Reshaping a nanobody against a DNA methyltransferase

The surface this nanobody covered was a patch of strands and neighboring loops on the 6-O-methylguanine DNA methyltransferase of Thermosinus carboxydivorans. Aromatic and aliphatic side chains lay there among charged ones.

Target sequence, possibly one domain of the protein: MLSDEVRRVLRPGGINLYTVRNTADVHFGQGIHHGENMYEIDGFIVHFFDEAKIKHLAQGFEIKEVTTFEEGDLPRTLFLVYLKKQ

Starting nanobody sequence: QVQLQESGGGLVQAGGSLRLSCAASGNISGILDSGWYRQAPGKEREFVAGIFKGGSTDYADSVKGRFTISRDNAKNTVYLQMNSLKPEDTAVYYCAVLKLDRGSGRPLYYYWGQGTQVTVSS

Here is the predicted structure of the unmutated complex.
Amino acid sequence: MLSDEVRRVLRPGGINLYTVRNTADVHFGQGIHHGENMYEIDGFIVHFFDEAKIKHLAQGFEIKEVTTFEEGDLPRTLFLVYLKKQ
Amino acid sequence: QVQLQESGGGLVQAGGSLRLSCAASGNISGILDSGWYRQAPGKEREFVAGIFKGGSTDYADSVKGRFTISRDNAKNTVYLQMNSLKPEDTAVYYCAVLKLDRGSGRPLYYYWGQGTQVTVSS
């Protein structure tokens, strides 16, 4: 259901690494629109993130890195986000 | 597919310095995060220092100001300069990378080296 939307990356020693699909993704804007940047594709609701949303969700944290990467043959386009507490 | 080889460990007196190297070979595409971790006997493995694809660095509080991570992309090598070493720094030091595997929907994995022993004597 949401297996491709958000992934946490477990870094030993306590960690705030996560991935989300971003608005550069080829599926962004396709399927049934559910408001904001959410789209239903084949029965799965996917939330696509832009940089503004990343900054909003990071309130209370320092953003150490936001990296964009591609995955798969389509490809999917994602952010990798590293947050540090403080 | 990716192989990581640490070197530069050894025995050093407190207050001394060591430089660890981590050479990556094989399938090195898709590395997003490189870092150093350590494990002392009877303790869990802990983060020491990391360097992201974009060049940002991060350090455990216990090593800030003493350790410096750096990267030489031409040699596919990540370094850890360890200064002002303390007995508490004694551990096996592991290099690790967070790597994108080919294939949609696959988990991102940390790939690990074999480790290099650092022993800091009083």

All structures and binding outcomes below came from computation, not measurement. Residues are numbered sequentially along each chain, not by an antibody scheme. Each round edited the nanobody and compared the result with the reference, meaning the best design up to that point.

Round 1 made D33P and S34T in CDR1. D33 formed a salt bridge with target R11, while S34 had no consistent partner. With these edits introduced, the predicted verdict for binding was impairment, and they were dropped. The variant could not be placed reliably on the target. Proline removes a backbone NH as well as the charge, so it may have distorted CDR1.

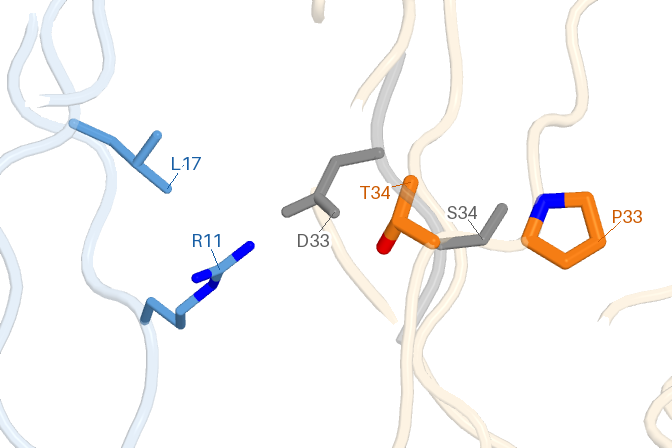
D33P and S34T laid onto the reference pose near target R11 and L17, with old side chains gray, new ones orange and target residues blue. Here and below, any dashes link polar atoms that lie close in one sampled model; the text counts only contacts that most of the models share.

Round 2 made F52L and Y59W in CDR2. F52 lay against target L17, E65 and Y82, and Y59 grazed target K84. When the pair was modeled, the complex was essentially unaffected, and the reference stayed. L52 kept the same partners and W59 found no steady one, suggesting that position 52 did not need an aromatic ring.

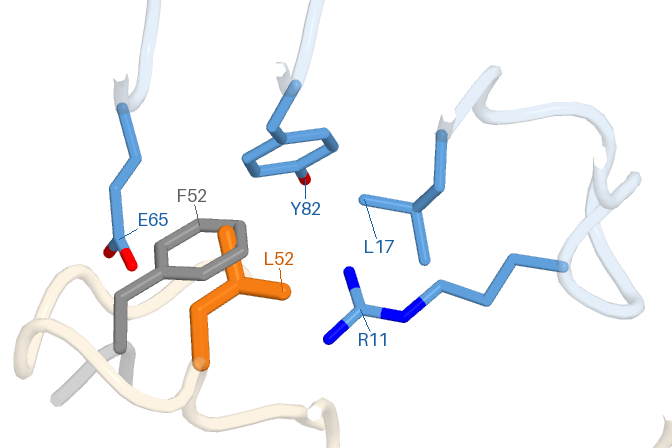
F52L with target R11, L17, E65 and Y82.

Round 3 combined G55N in CDR2 with L108S in CDR3. G55 only brushed target E65, whereas L108 rested on target V9. The edits likely disfavored complex formation and were discarded. No dependable binding arrangement emerged. Serine may have given up useful nonpolar contact, or the CDR2 loop may have needed glycine's flexibility.

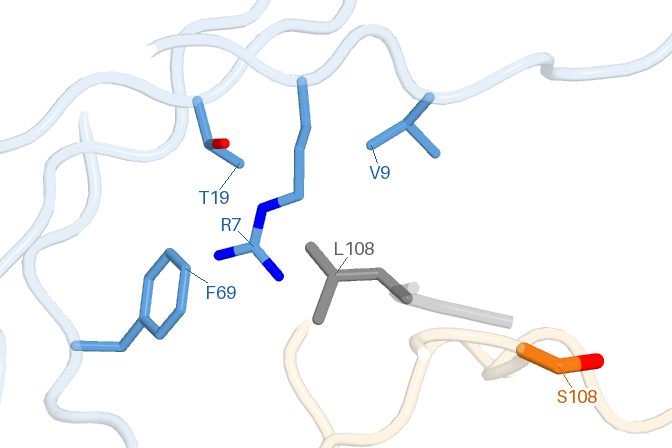
L108S laid onto the reference pose near target R7, V9, T19 and F69.

Round 4 made T57Q in CDR2 and L100I in CDR3. The backbone of T57 hydrogen-bonded to target K64, and L100 leaned on target F69 and E71. The computed verdict for binding was no real change, so the reference was retained. Q57 hardly reached target K64, and I100 kept only F69, which hinted that the weakened contacts contributed little.

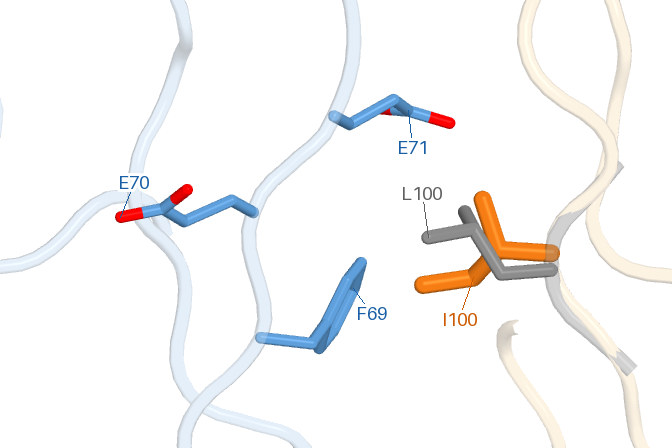
L100I beside target F69, E70 and E71.

Round 5 paired F52L with S56P in CDR2. F52 touched target L17, E65 and Y82, while S56 hydrogen-bonded to target E65 and the backbone of target K64. When modeled, the complex was destabilized, and the pair was set aside. Its placement was uncertain. Since F52L had been tolerated in round 2, suspicion fell on proline, which has neither a hydroxyl nor a backbone NH to donate.

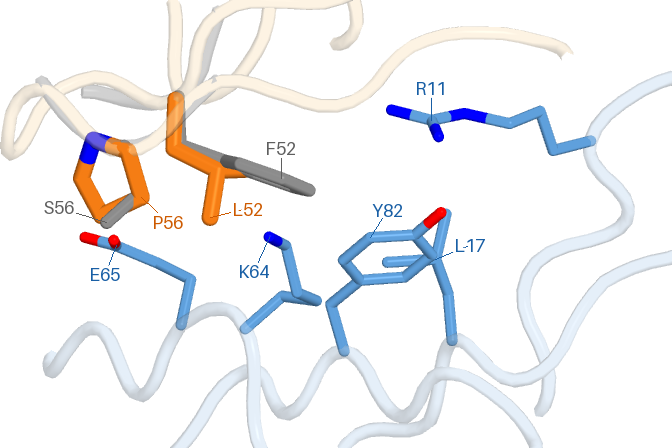
F52L and S56P laid onto the reference pose near target L17, K64, E65 and Y82.

Round 6 combined D33P with L108G, replacing the nanobody's salt bridge partner for target R11 and a leucine resting on target V9. The pair likely disfavored complex formation and was not kept. No trustworthy contacts could be read. A constrained CDR1 and a CDR3 stripped of a nonpolar side chain were both plausible causes.

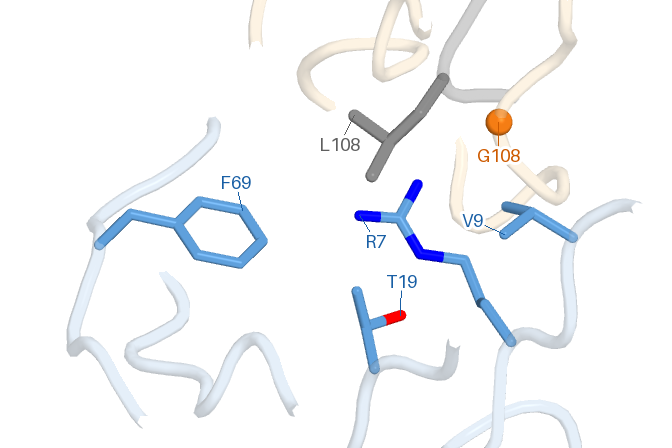
L108G with target R7, V9, T19 and F69.

Round 7 made D33F and F52I. D33 still paired with target R11, and F52 covered target L17, E65 and Y82. With both introduced, the predicted verdict for binding was improvement, and this variant became the reference. F33 now lay on target L17 and Y82, with I52 against E65 and Y82. The backbones of nanobody G55 and S56 gained hydrogen bonds to target E65, as did that of Y59 to target K84, although framework Y37 left target P12. The hydrophobic patch may have suited a ring supplied from position 33, while a smaller residue at 52 let CDR2 settle closer. Neither edit was tested alone.

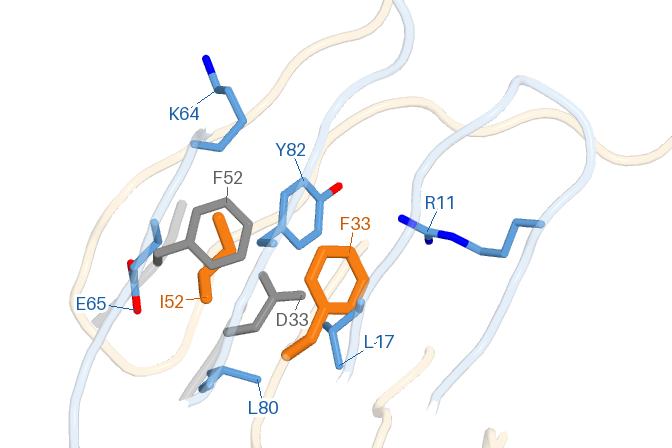
D33F and F52I with target R11, L17, E65 and Y82.

Round 8 made I52L in CDR2 and L98I in CDR3. I52 touched target E65 and Y82, and L98 touched target V9 and L17. When these isomer swaps were modeled, the complex was destabilized, and the reference held. Both positions kept their partners, and nanobody L100 even gained contact with target E71, so the contacts did not explain the result.

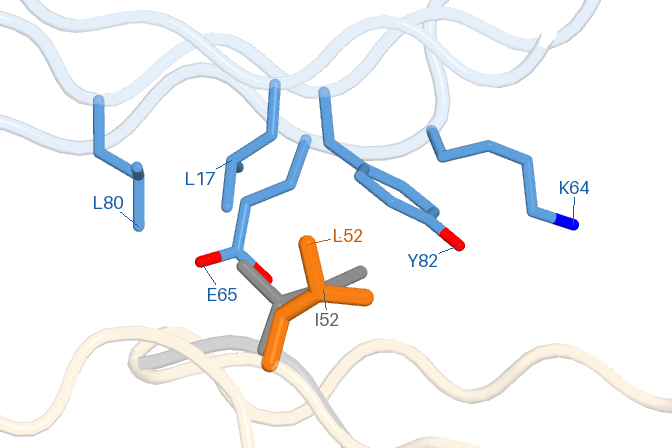
I52L among target L17, E65, L80 and Y82.

Round 9 made I52M and S56E. I52 sat against target E65 and Y82, and S56 hydrogen-bonded with target K64 and E65. The edits were predicted to disfavor complex formation strongly and were rejected. No reliable geometry was found. Glutamate at 56 would put a longer, negative side chain beside target E65, so repulsion and crowding were reasonable suspects, though methionine may have contributed.

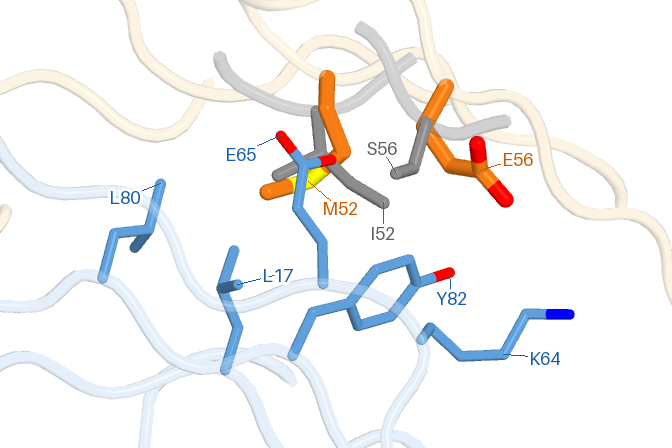
I52M and S56E with target K64, E65, L80 and Y82.

Round 10 made I52V and L108H. I52 contacted target E65 and Y82, while L108 lay on target R7 and V9. The computed verdict for binding was impairment, and the reference was unchanged. The nanobody shifted, with V52 adding target L80 and H108 moving to target R8. Nanobody F33 lost target Y82, and Y59 lost its bond to target K84. A more polar residue at 108 or a smaller one at 52 may have unseated the interface.

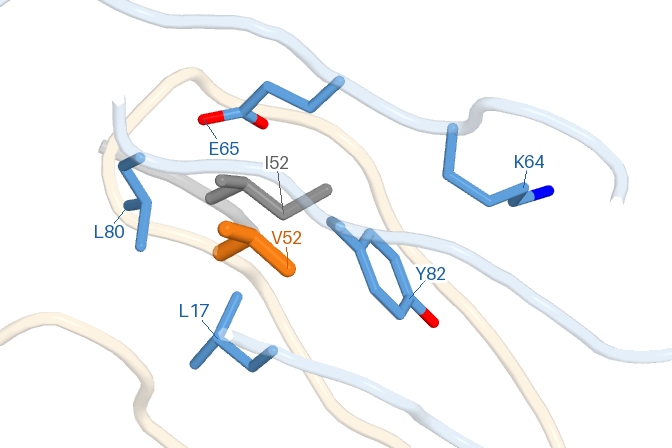
I52V among target L17, E65, L80 and Y82.

Round 11 combined K53L in CDR2 with P107E in CDR3. K53 lay across target F69 and L80, and P107 had no lasting contact. When the pair was modeled, the complex was stabilized, and both edits entered the reference. L53 kept those partners and added target T67, while E107 remained unengaged. Leucine probably suited this largely nonpolar site better than a charged lysine, although removing the proline could also have helped CDR3.

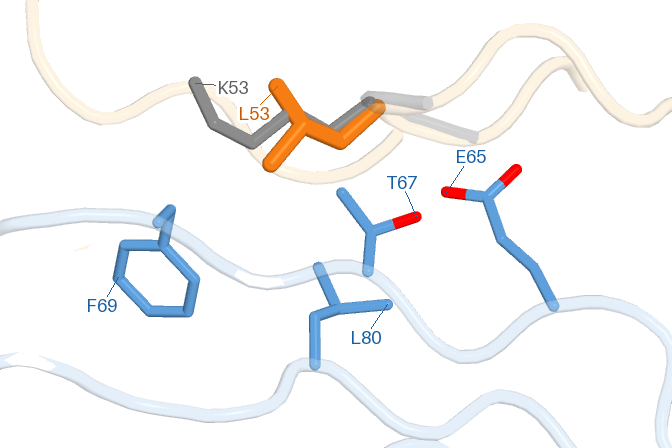
K53L with target E65, T67, F69 and L80.

Round 12 made I52S and S56H. I52 rested on target E65 and Y82, and S56 held target E65 and the K64 backbone through hydrogen bonds. The edits likely disfavored complex formation by a wide margin and were dropped. S52 hydrogen-bonded to target E65, but H56 merely leaned on target K64 and Y82. Nanobody G55 lost its bond to E65, and D58 its packing against target Y82 and K84. The new polar contact apparently could not replace the network around a small serine at 56.

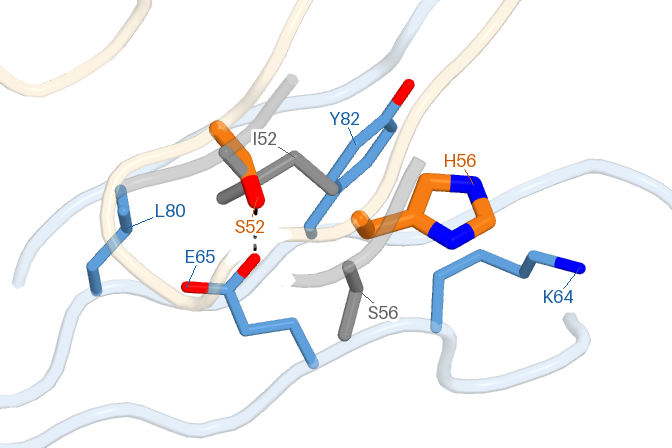
I52S and S56H with target K64, E65, L80 and Y82.

Round 13 made L98I and Y109P in CDR3. L98 touched target V9 and L17, while Y109 had no regular partner. With these introduced, the predicted verdict for binding was a large improvement, and the variant became the reference. I98 and F33 both reached target I15, though P109 made no steady contact. Nanobody R106 traded its bond to target R7 for a backbone-to-backbone bond with R8, E107 met target L10, and framework F47 left target R11. Proline may have shaped CDR3 to lie along the target loop. L98I had been part of an unfavorable pair in round 8, so its effect could not be judged apart from its context.

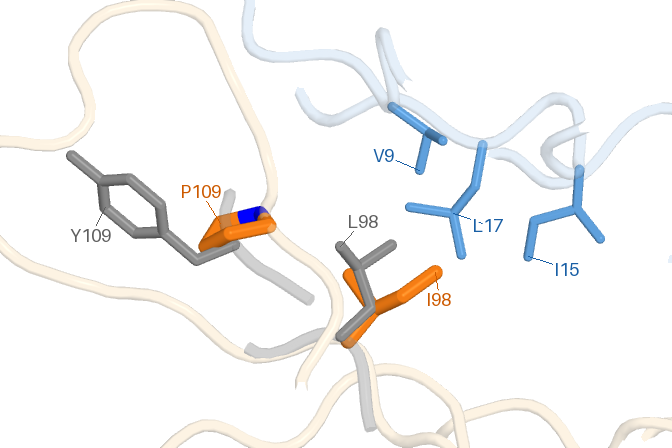
L98I and Y109P with target V9, I15 and L17.

Round 14 made R106T and Y110H in CDR3. R106 paired its backbone with that of target R8, while Y110 covered target V9 and R11 and hydrogen-bonded to the I15 backbone. In the model the complex was destabilized, so the reference stood. T106 preserved the backbone bond, but H110 scarcely reached V9 and R11. Nanobody I98 also lost target I15, and W112 lost target R11. The shorter ring at 110 seemed the likelier cause.

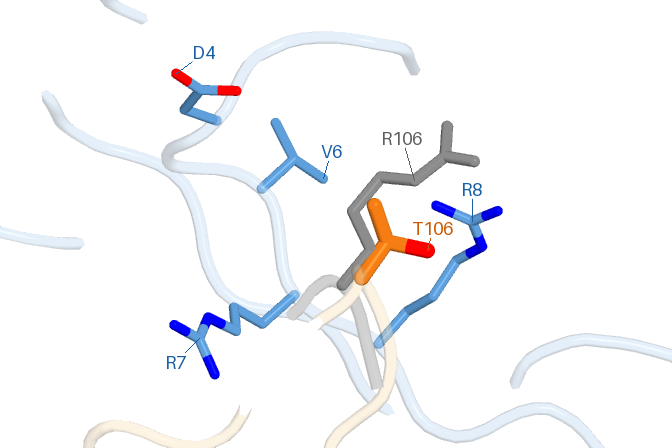
R106T beside target D4, V6, R7 and R8.

Round 15 made F33L in CDR1 and D58G in CDR2. F33 covered target I15, L17 and Y82. D58 touched target K64, hydrogen-bonded to Y82 and formed a salt bridge with K84. The pair was predicted to disfavor complex formation severely and was discarded. The nanobody moved, leaving L33 on target P12 and G58 just within reach of I15, and its T57 and Y59 lost their backbone bonds to the target. Either original side chain, or both, probably anchored the orientation.

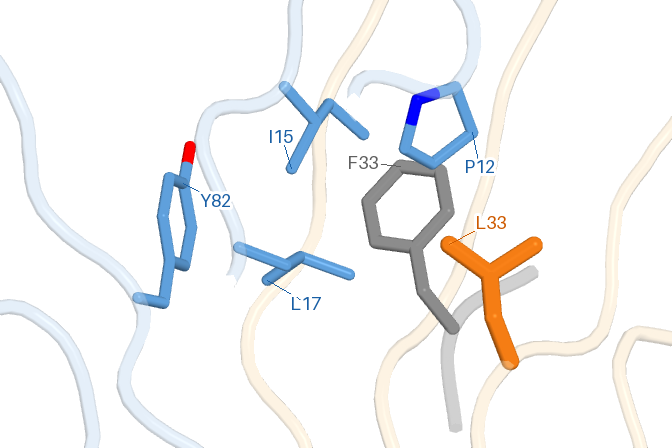
F33L with target P12, I15, L17 and Y82.

Round 16 made L108I and Y110F. L108 contacted target R7, R8 and Y18 and paired its backbone with R8, while Y110 lay on target V9 and R11 and bonded to the I15 backbone. The computed verdict for binding was impairment, and neither edit was kept. I108 lost Y18, F110 lost the hydrogen bond, and nanobody F33, F47 and I98 all parted from target I15. The tyrosine hydroxyl, leucine's reach, or both may have held this region together.

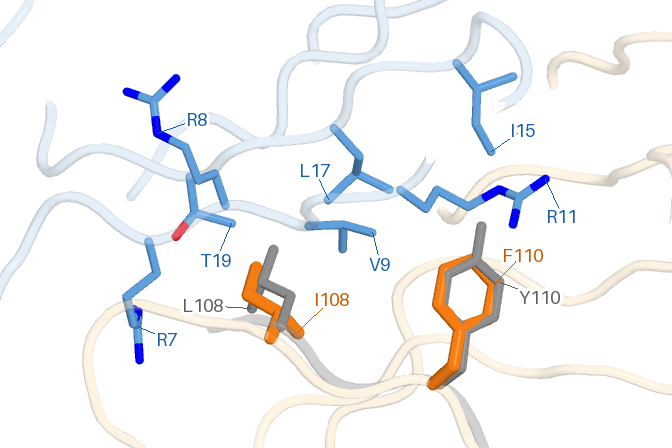
L108I and Y110F with target R7, R8, V9, R11 and I15.

The best design was therefore the reference from round 13, carrying D33F, F52I, K53L, L98I, P107E and Y109P. Its interface was modeled with confidence, and its predicted binding was far better than that of the starting nanobody.

Final sequence: QVQLQESGGGLVQAGGSLRLSCAASGNISGILFSGWYRQAPGKEREFVAGIILGGSTDYADSVKGRFTISRDNAKNTVYLQMNSLKPEDTAVYYCAVIKLDRGSGRELPYYWGQGTQVTVSS

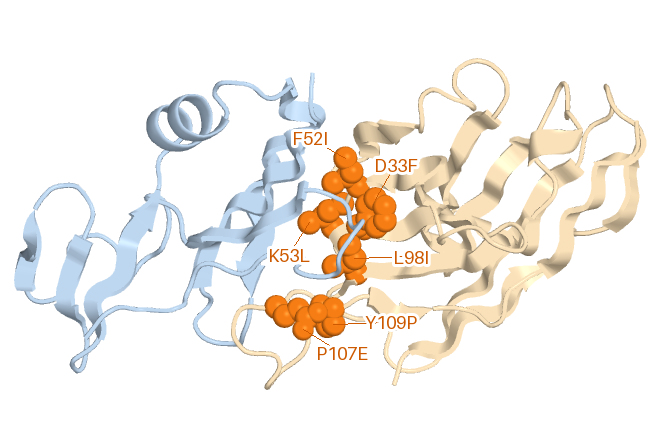
The whole final complex, with the target pale blue, the nanobody pale orange and side chains that differ from the start as orange spheres.

Taken together, the predictions favored nonpolar cover for the target's hydrophobic patches: phenylalanine at nanobody position 33 over target I15, L17 and Y82, isoleucine at 52 against Y82, and leucine at 53 on T67, F69 and L80. Beside these they favored a compact polar CDR2, with S56 and the neighboring backbone bonding to target K64 and E65, and D58 engaging target Y82 and K84. In CDR3 they favored I98 together with P109, leucine at 108 along target R7 and R8, and tyrosine at 110 reaching the backbone of target I15.

The changes to avoid, by the same predictions, were proline or leucine at 33, proline or larger residues at 56, glycine at 58, and replacements of I52, L108 or Y110, even conservative ones. Because every edit came with a partner, these preferences for single positions remained inferences.